Student: This site poses a two-sided problem. An exposed strand offers backbone groups that want hydrogen-bonding partners, while greasy side chains from the neighboring helices need to be covered. A binder has to satisfy both. The target is gluconate 5-dehydrogenase from Pseudomonadota, perhaps only one domain of it.

Target sequence: MQNTYLPPGLAPFSLLGKRALITGATRGIGQALAIGLAQAGAQVIVAGRQRAALQEVVQQLNNWGEHPEMLLLDVQDPASIETAFATLAGKPLDILINNAGIERLCPSLEVDETLWDSIVGTNLKGAFFCAQAAARLMVKQGSGSIINLCSLTSEVGVRGLPPTARQNQGWRA
Starting binder: DDNGKLAIINILIIPLPGGKYVFFIKEDIFKKKGDKIKVDTSIYKIKIRSPPDSSEEEKEKFLEEKLKKYVLLLLPASS

Backbone model:
Amino acid sequence: MQNTYLPPGLAPFSLLGKRALITGATRGIGQALAIGLAQAGAQVIVAGRQRAALQEVVQQLNNWGEHPEMLLLDVQDPASIETAFATLAGKPLDILINNAGIERLCPSLEVDETLWDSIVGTNLKGAFFCAQAAARLMVKQGSGSIINLCSLTSEVGVRGLPPTARQNQGWRA
Amino acid sequence: DDNGKLAIINILIIPLPGGKYVFFIKEDIFKKKGDKIKVDTSIYKIKIRSPPDSSEEEKEKFLEEKLKKYVLLLLPASS
């Protein structure tokens, strides 16, 4: 199938020629990033646990990018990680968006350097092995970018919002 | 050409009351020059706030759009 809609070299954040894997890409932030990277010209590989949800995301991506792919991947299962990255080993991987499992950080309410290191180390085990597998491919290629996303509130109960940062700083977008 | 360049970027998102978000971004850039590896580390703190009276859906979309923008800025794009 020929793609007739790529503007010649005019995208401001062009990722043409880059292949990107997004974990946890079937909803929320992961899905939004998959669409955004595809709109920037990347070939996206959307990863997640549910085939039907992945197929829906791939259909949306066909409107924007070239040859979107899906990948069944459970980041909490080391065998699933190994199997999934084995299927990627024959092709370049330029970008990993490591989102699955990270959206479920259950923070202690206080954020200092020690707690930060503990939360990242404990709740990113699956994301770590995905990053490790991607890094092995990227070292072999000589280039790559890994982005790890963490959010502190997804597993905290009603009272578990982070303490307010009462700094007198501008809160603007 | 940047043979051996690898970026590892960690983004921590802290939702706060009132539609506020704090992003802590640590960017580690590993550069291979010959047989040596050099690491440049940058740390960013970004504060944003959704518009007043935003619905839950509007706040989520606001977060998604801002995160998309920051991710695209951090990725090695032709520029």
């Amino acid at each position: 199938m020929q793609n007739t809609y790529l503007p010649p070299g005019l995208a401001p954040f062009s990722l043409l020629g880059k292949r990107a894997l997004i974990t946890g890409a079937t909803r929320g932030i992961g899905q939004a990033l998959a669409i955004g990277l595809a709109q920037a010209g990347a070939q996206v590989i959307v990863a997640g646990r549910q085939r039907a949800a992945l197929q829906e995301v791939v259909q949306q991506l066909n409107n924007w990018g070239e040859h979107p792919e899906m990948l069944l991947l459970d980041v909490q299962d080391p065998a699933s990680i190994e199997t999934a990255f084995a299927t990627l080993a024959g092709k370049p991987l330029d970008i990993l968006i490591n989102n699955a499992g990270i959206e479920r950080l259950c923070p202690s309410l206080e954020v200092d350097e020690t707690l930060w290191d503990s939360i990242v180390g404990t709740n990113l085990k699956g994301a770590f092995f995905c990053a490790q597998a991607a890094a092995r491919l990227m070292v072999k290629q000589g280039s790559g970018s890994i982005i790890n996303l963490c959010s502190l509130t997804s597993e905290v109960g009603v009272r578990g919002l982070p303490p307010t940062a009462r700094q007198n700083q501008g809160w603007r977008a | 050409d940047d043979n051996g360049k690898l970026a590892i970027i960690n983004i921590l998102i802290i939702p706060l009351p009132g539609g506020k978000y704090v992003f802590f971004i640590k960017e580690d850039i590993f550069k291979k020059k010959g047989d040596k590896i050099k690491v440049d580390t940058s740390i960013y703190k970004i504060k944003i706030r959704s518009p007043p009276d935003s619905s839950e859906e509007e706040k989520e979309k606001f977060l998604e759009e801002k995160l998309k923008k920051y991710v695209l800025l951090l990725l090695p794009a032709s520029s």

Tutor: Keep in mind that both structures and outcomes here are computed by a model; nobody has observed them at the bench. At the start, the binder's first strand (K5 to P15) pairs with the target's strand from G142 to L152, and its helix (E64 to A77) lies over the target's I29, L33 and L37. The starting binder is our first reference.

Student: Binder D28 is in strand 2 and has no lasting contact with the target. Is binding impaired by D28R?

Tutor: Not at all; it's predicted to be enhanced, so D28R joins the reference. R28 doesn't settle against the target either. The change swaps a negative charge for a positive one, but the contacts don't show why that helps.

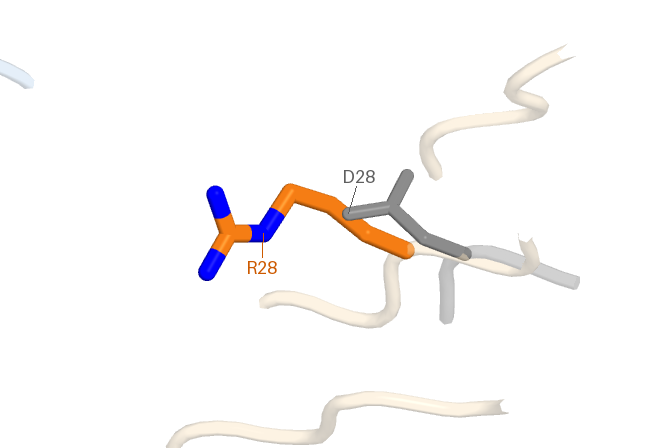
Close-up of D28R, old side chain gray and new one orange; no target residue, which would be blue, is close enough to be drawn. Dashes in these pictures mark polar contacts in a single prediction; only those that persist from model to model count as bonds in the text.

Student: Next, the helix. L75 nestles among the target's L15, L37, I95 and I147. Is the L75R variant predicted to bind the target more strongly?

Tutor: No, it appears to bind far more weakly, and the reference keeps L75. R75 holds on to L15 alone, the pose shifts, and binder V71 loses the target's I147. Probably a charged side chain is a poor match for such a greasy pocket.

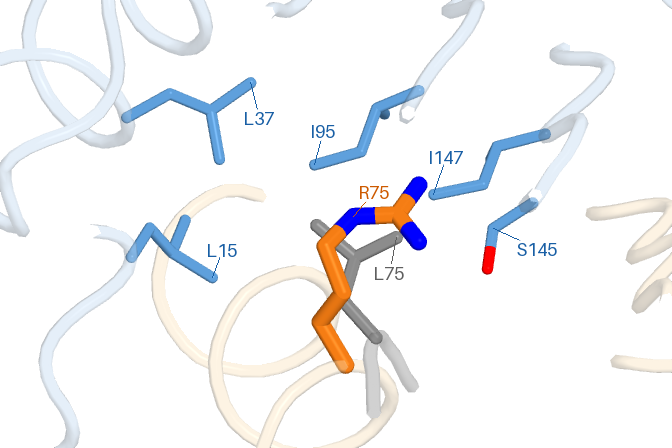
Close-up of L75R with the target's L15, L37, I95, S145 and I147.

Student: F24, in strand 2, only grazes the target's W116. Were the binder to carry F24A, how would it fare against the target relative to the reference?

Tutor: Likely on par with it, so F24 stays. A24 rests against W116, and binder L72 picks up the target's L37. The phenylalanine ring seems to do little here, so losing it costs little.

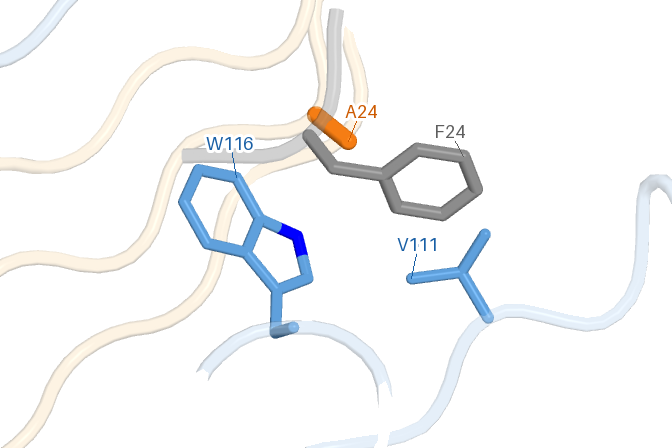
Close-up of F24A with the target's V111 and W116.

Student: L6, in strand 1, sits against the target's M138 and G144. Assess whether L6K damages binding to the target.

Tutor: It does; predicted binding suffers, and L6 is retained. K6 leans on G142 and S143 instead, while its neighbor K5 loses a backbone hydrogen bond with G142. New contacts appear elsewhere, F24 with the target's P162 among them, but they don't make up for it. A likely reason is that a charged lysine can't replace leucine's greasy contact with M138.

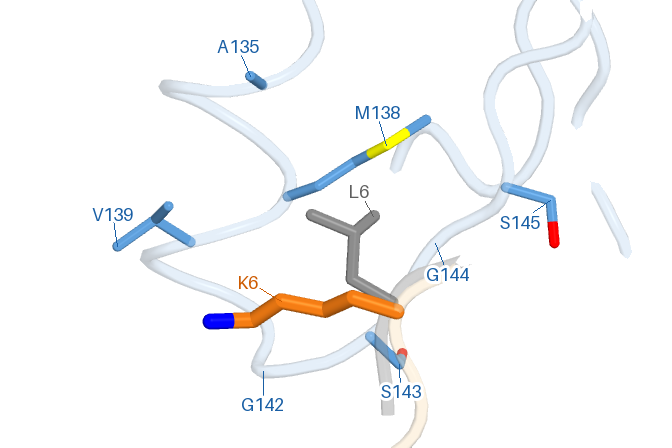
Close-up of L6K with the target's A135, M138, V139, G142, S143, G144 and S145.

Student: Y21 is in strand 2, with no lasting contact to the target. Is binding impaired by Y21P?

Tutor: Yes, impaired, according to the model, so Y21 remains. P21 doesn't reach the target either, yet the pose shifts and binder E64 lets go of the target's I29. Proline generally fits poorly in a strand, so the harm may come through the binder's own fold.

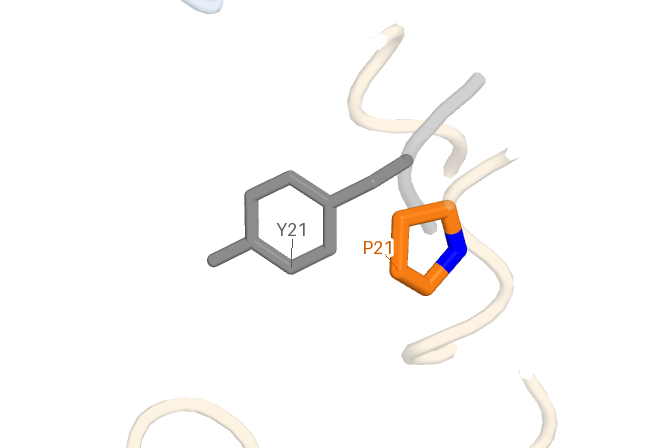
Close-up of Y21P; no target residue is close enough to be drawn.

Student: Near the end of the helix, P76 makes only slight contact with the target's L15 and S145. Is the P76E variant predicted to bind the target more strongly?

Tutor: Yes, it appears to bind more strongly, and P76E is carried forward alongside D28R. The pose shifts: E76 lies against the target's S14 and binder S78 hydrogen-bonds to S145, though P15 gives up T153. Is the gain from adding glutamate or from removing proline, which usually suits a helix badly? This trial alone can't say.

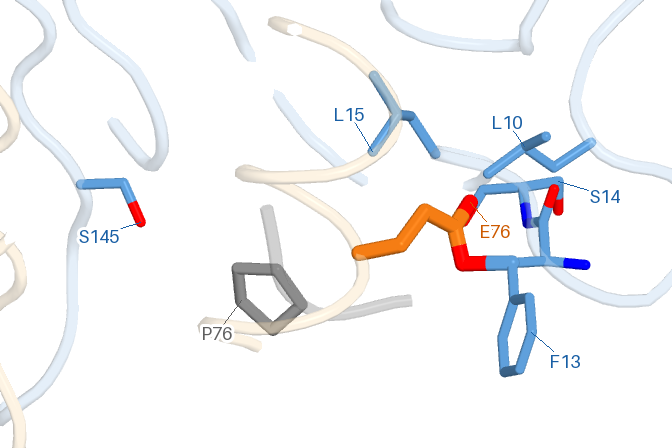
Close-up of P76E with the target's L10, F13, S14, L15 and S145.

Student: Then let's test that. E76 now touches the target's S14. Were the binder to carry E76A, how would it fare relative to the reference?

Tutor: Likely on par with the reference, which keeps E76. A76 moves onto the target's F13, the pose shifts, and K26 forms a salt bridge with the target's E113, while L67 loses L149. Since alanine does about as well as glutamate, the acid itself seems dispensable; losing proline is the likelier source of the earlier gain.

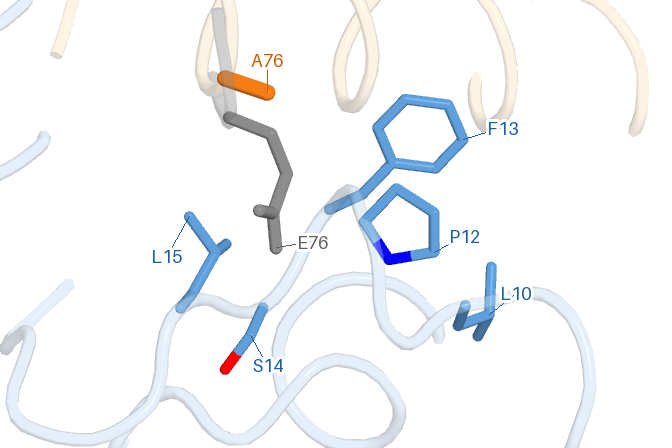
Close-up of E76A with the target's L10, P12, F13, S14 and L15.

Student: Back to strand 1. A7 shares backbone hydrogen bonds with the target's G144 and I146, and its side chain rests on S145. Assess whether A7Y damages binding to the target.

Tutor: It does; binding is expected to suffer, and A7 stays. Y7 keeps all of those contacts, and I14 and F24 even gain the target's V111 as the pose shifts. The contact list therefore doesn't explain the loss, though tyrosine's much greater size is a reasonable suspect.

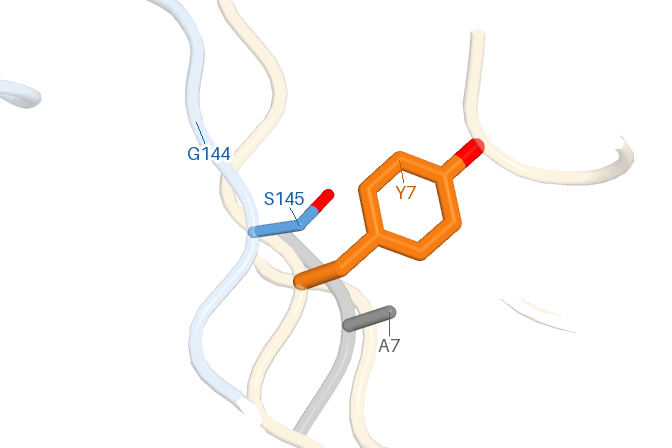
Close-up of A7Y with the target's G144 and S145.

Student: I13, farther along that strand, has backbone hydrogen bonds with the target's C150 and L152, and its side chain covers S151. Is binding impaired by I13A?

Tutor: Yes, severely, by the model's estimate, so I13 is kept. A13 retains both backbone hydrogen bonds but loses S151; the pose shifts, and E64 loses the target's A32. The missing greasy bulk probably matters, and backbone pairing alone doesn't compensate.

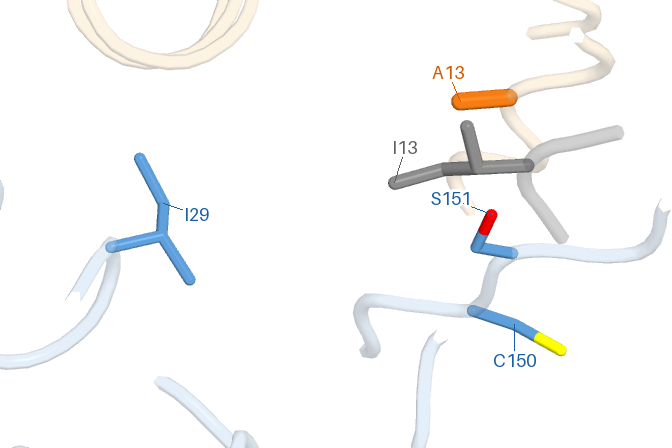
Close-up of I13A with the target's I29, C150 and S151.

Student: I43, in strand 3, just brushes the target's A165, R166 and Q167. Is the I43F variant predicted to bind the target more strongly?

Tutor: No, it appears comparable, and the reference is unchanged. F43 stacks up against the target's W116, and in the shifted pose V22 and K47 reach W171. One aromatic meeting another looks attractive, but these extra contacts bring no clear predicted gain.

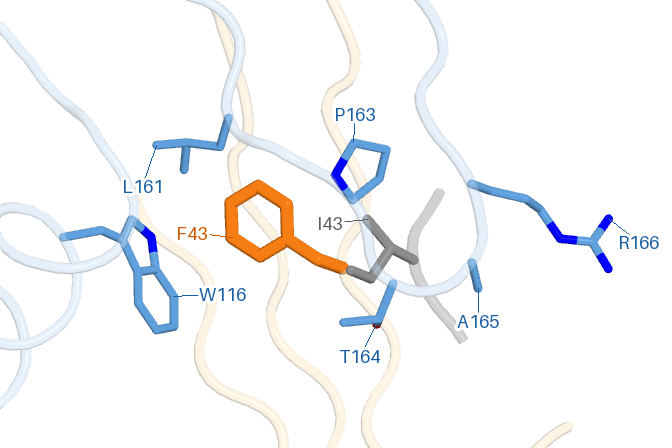
Close-up of I43F with the target's W116, L161, P163, T164, A165 and R166.

Student: I48 is in strand 3 too, without a lasting target contact. Were the binder to carry I48L, how would it fare relative to the reference?

Tutor: Likely on par with the reference, which retains I48. L48 makes no lasting contact itself, although V22 and K47 again touch the target's W171. Isoleucine and leucine are alike in size and greasiness, so a small effect makes sense.

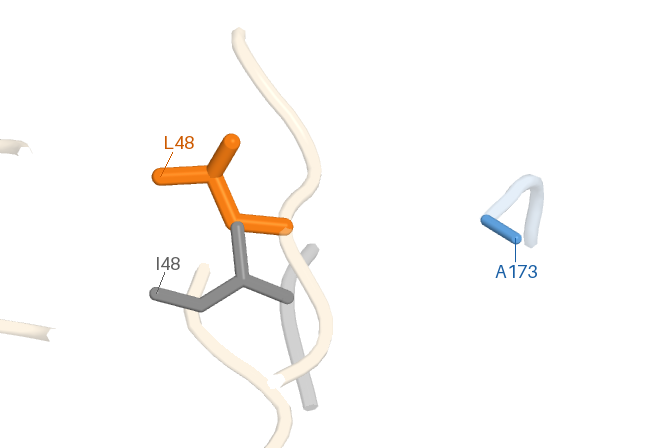
Close-up of I48L with the target's A173.

Student: On the helix, L67 covers the target's I29 and L149. Assess whether L67I damages binding to the target.

Tutor: It doesn't; predicted binding is stable, and L67 stays. I67 keeps both partners and adds L33, while the pose shifts and K20 and V22 reach W171. One greasy side chain probably stands in for another of the same size.

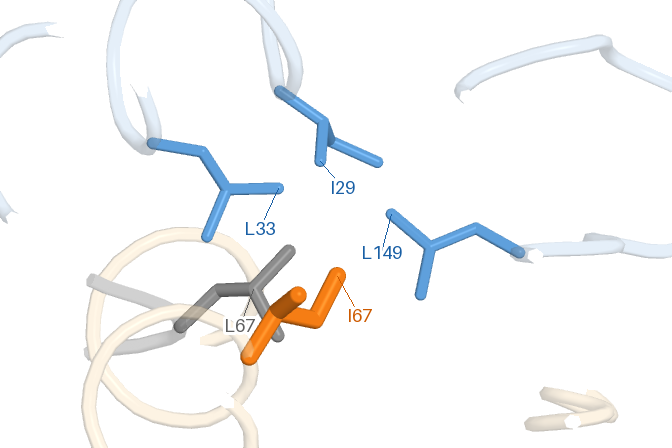
Close-up of L67I with the target's I29, L33 and L149.

Student: Y44, in strand 3, has no lasting contact with the target. Is binding impaired by Y44P?

Tutor: Yes, heavily, in the model's view, so Y44 remains. P44 makes no lasting contact either; the pose shifts, and L72 gains the target's G36. As with Y21P, a proline placed in a strand may disturb the binder's own structure.

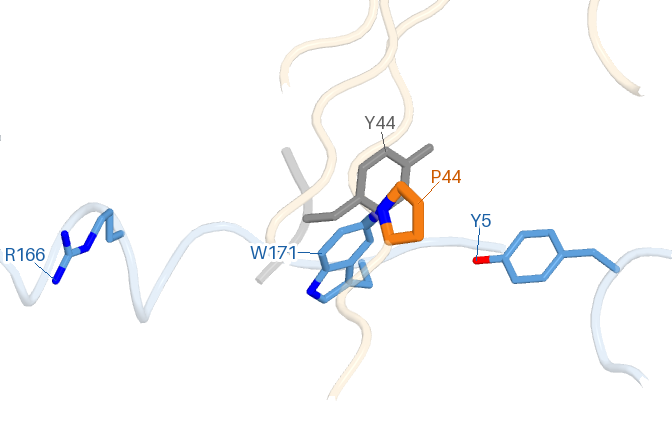
Close-up of Y44P with the target's Y5, R166 and W171.

Student: V71, on the helix, fits against the target's L33 and I147. Is the V71T variant predicted to bind the target more strongly?

Tutor: No, it appears to bind more weakly, and V71 is kept. T71 touches the same two residues, though the pose shifts. Threonine is close to valine in size but more polar, which probably suits these greasy neighbors less well.

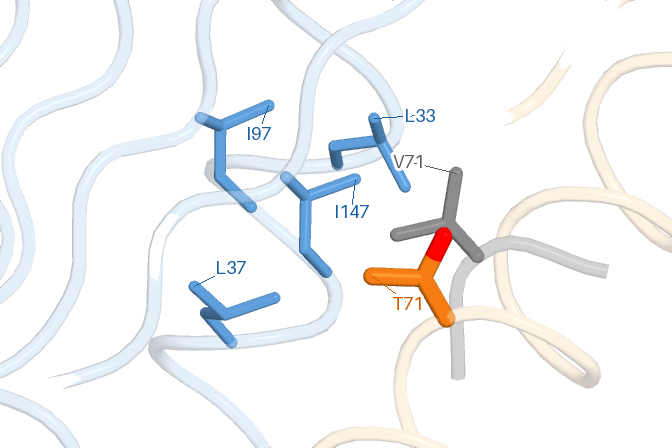
Close-up of V71T with the target's L33, L37, I97 and I147.

Student: Lysine has been tried at position 6, so what about a larger greasy residue? L6 still sits against the target's M138 and G144. Were the binder to carry L6F, how would it fare relative to the reference?

Tutor: Likely far worse than the reference, so L6 holds its place. F6 keeps both partners and adds I146, but V71 loses the target's I147. Phenylalanine is greasy enough, so its bulk is the likelier problem.

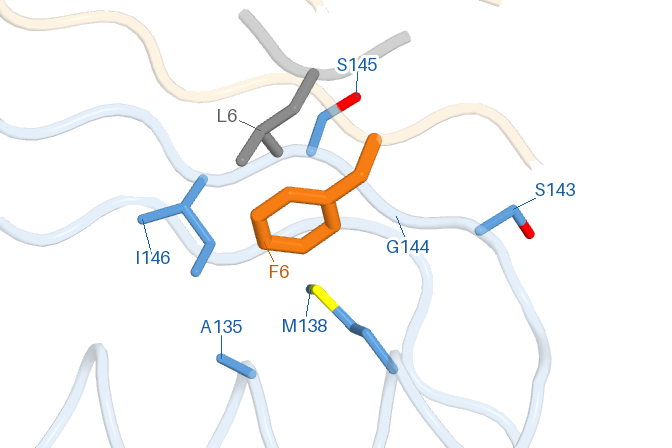
Close-up of L6F with the target's A135, M138, S143, G144, S145 and I146.

Student: And F24 again, which now only skims the target's P162. Assess whether F24L damages binding to the target.

Tutor: It doesn't; binding is predicted to be stable, and F24 stays. L24 settles against W116, while L67 loses L149 as the pose shifts. Like the alanine trial, this suggests that the position is tolerant.

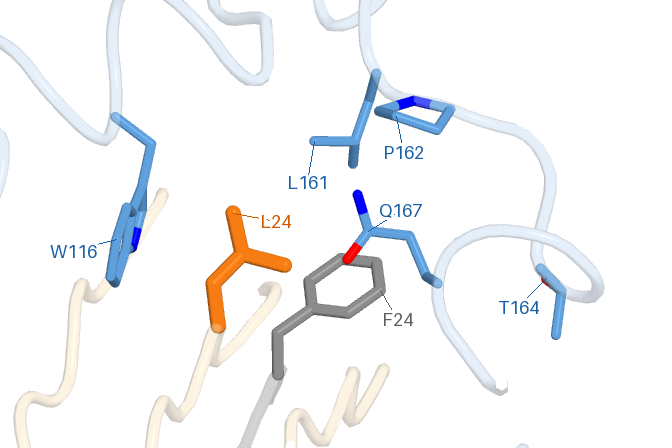
Close-up of F24L with the target's W116, L161, P162, T164 and Q167.

Student: D1 lies in the loop at the binder's start, with no lasting target contact. Is binding impaired by D1S?

Tutor: Not at all; it's predicted to be enhanced, and D1S enters the reference. S1 doesn't hold the target either. The pose shifts and a negative charge disappears, but the contacts give no clear reason for the gain.

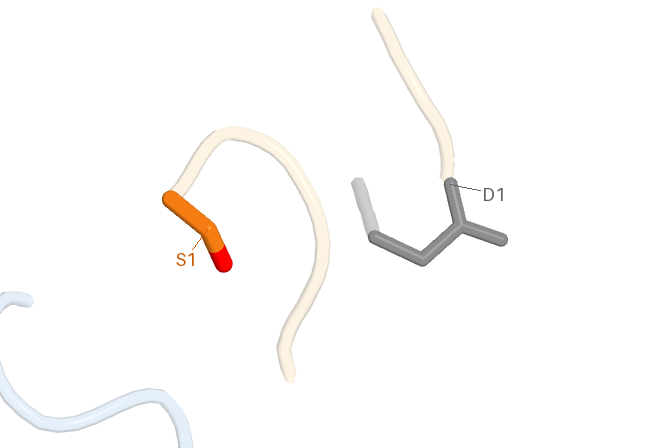
Close-up of D1S, with the old binder laid onto the new pose; no target residue is close enough to be drawn.

Student: So where does that leave us?

Tutor: The overall best carries D28R, P76E and D1S together, and is predicted to bind far better than the starting binder.

Final binder: SDNGKLAIINILIIPLPGGKYVFFIKERIFKKKGDKIKVDTSIYKIKIRSPPDSSEEEKEKFLEEKLKKYVLLLLEASS

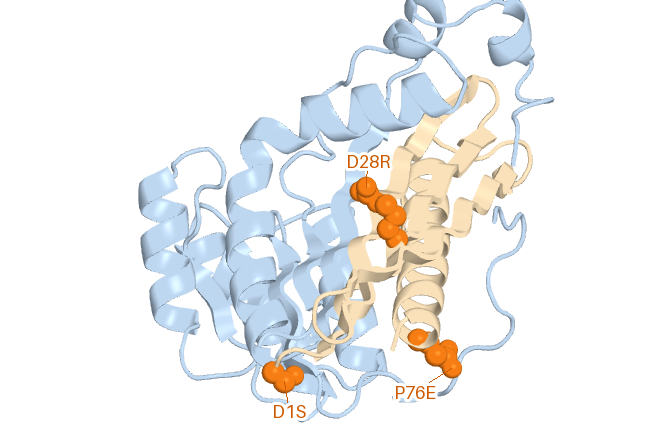
The whole final complex, target pale blue and binder pale orange, with the side chains that differ from the start as orange spheres.

Student: What does this target want from a binder, then?

Tutor: First, the predictions favor a strand that pairs with the target's G142 to L152 through the backbone of K5, A7, I9, I11 and I13. Pairing isn't enough by itself: position 13 wants isoleucine's bulk rather than alanine. Position 6 favors leucine over both charged lysine and bulkier phenylalanine, and position 7 favors small alanine over tyrosine.

Second, they favor a greasy helix face. L75 belongs among the target's L15, L37, I95 and I147, where arginine does badly. V71 is preferred to threonine beside L33 and I147, while position 67 accepts leucine or isoleucine.

Third, avoid proline at 21 and 44 in the strands, even where the side chain doesn't reach the target, and at 76 in the helix, where glutamate and alanine do about equally well. Positions 24, 43 and 48 tolerate the changes tried, so they offer less to gain. D28R and D1S are favored too, but their reasons remain open, so treat them as leads rather than rules.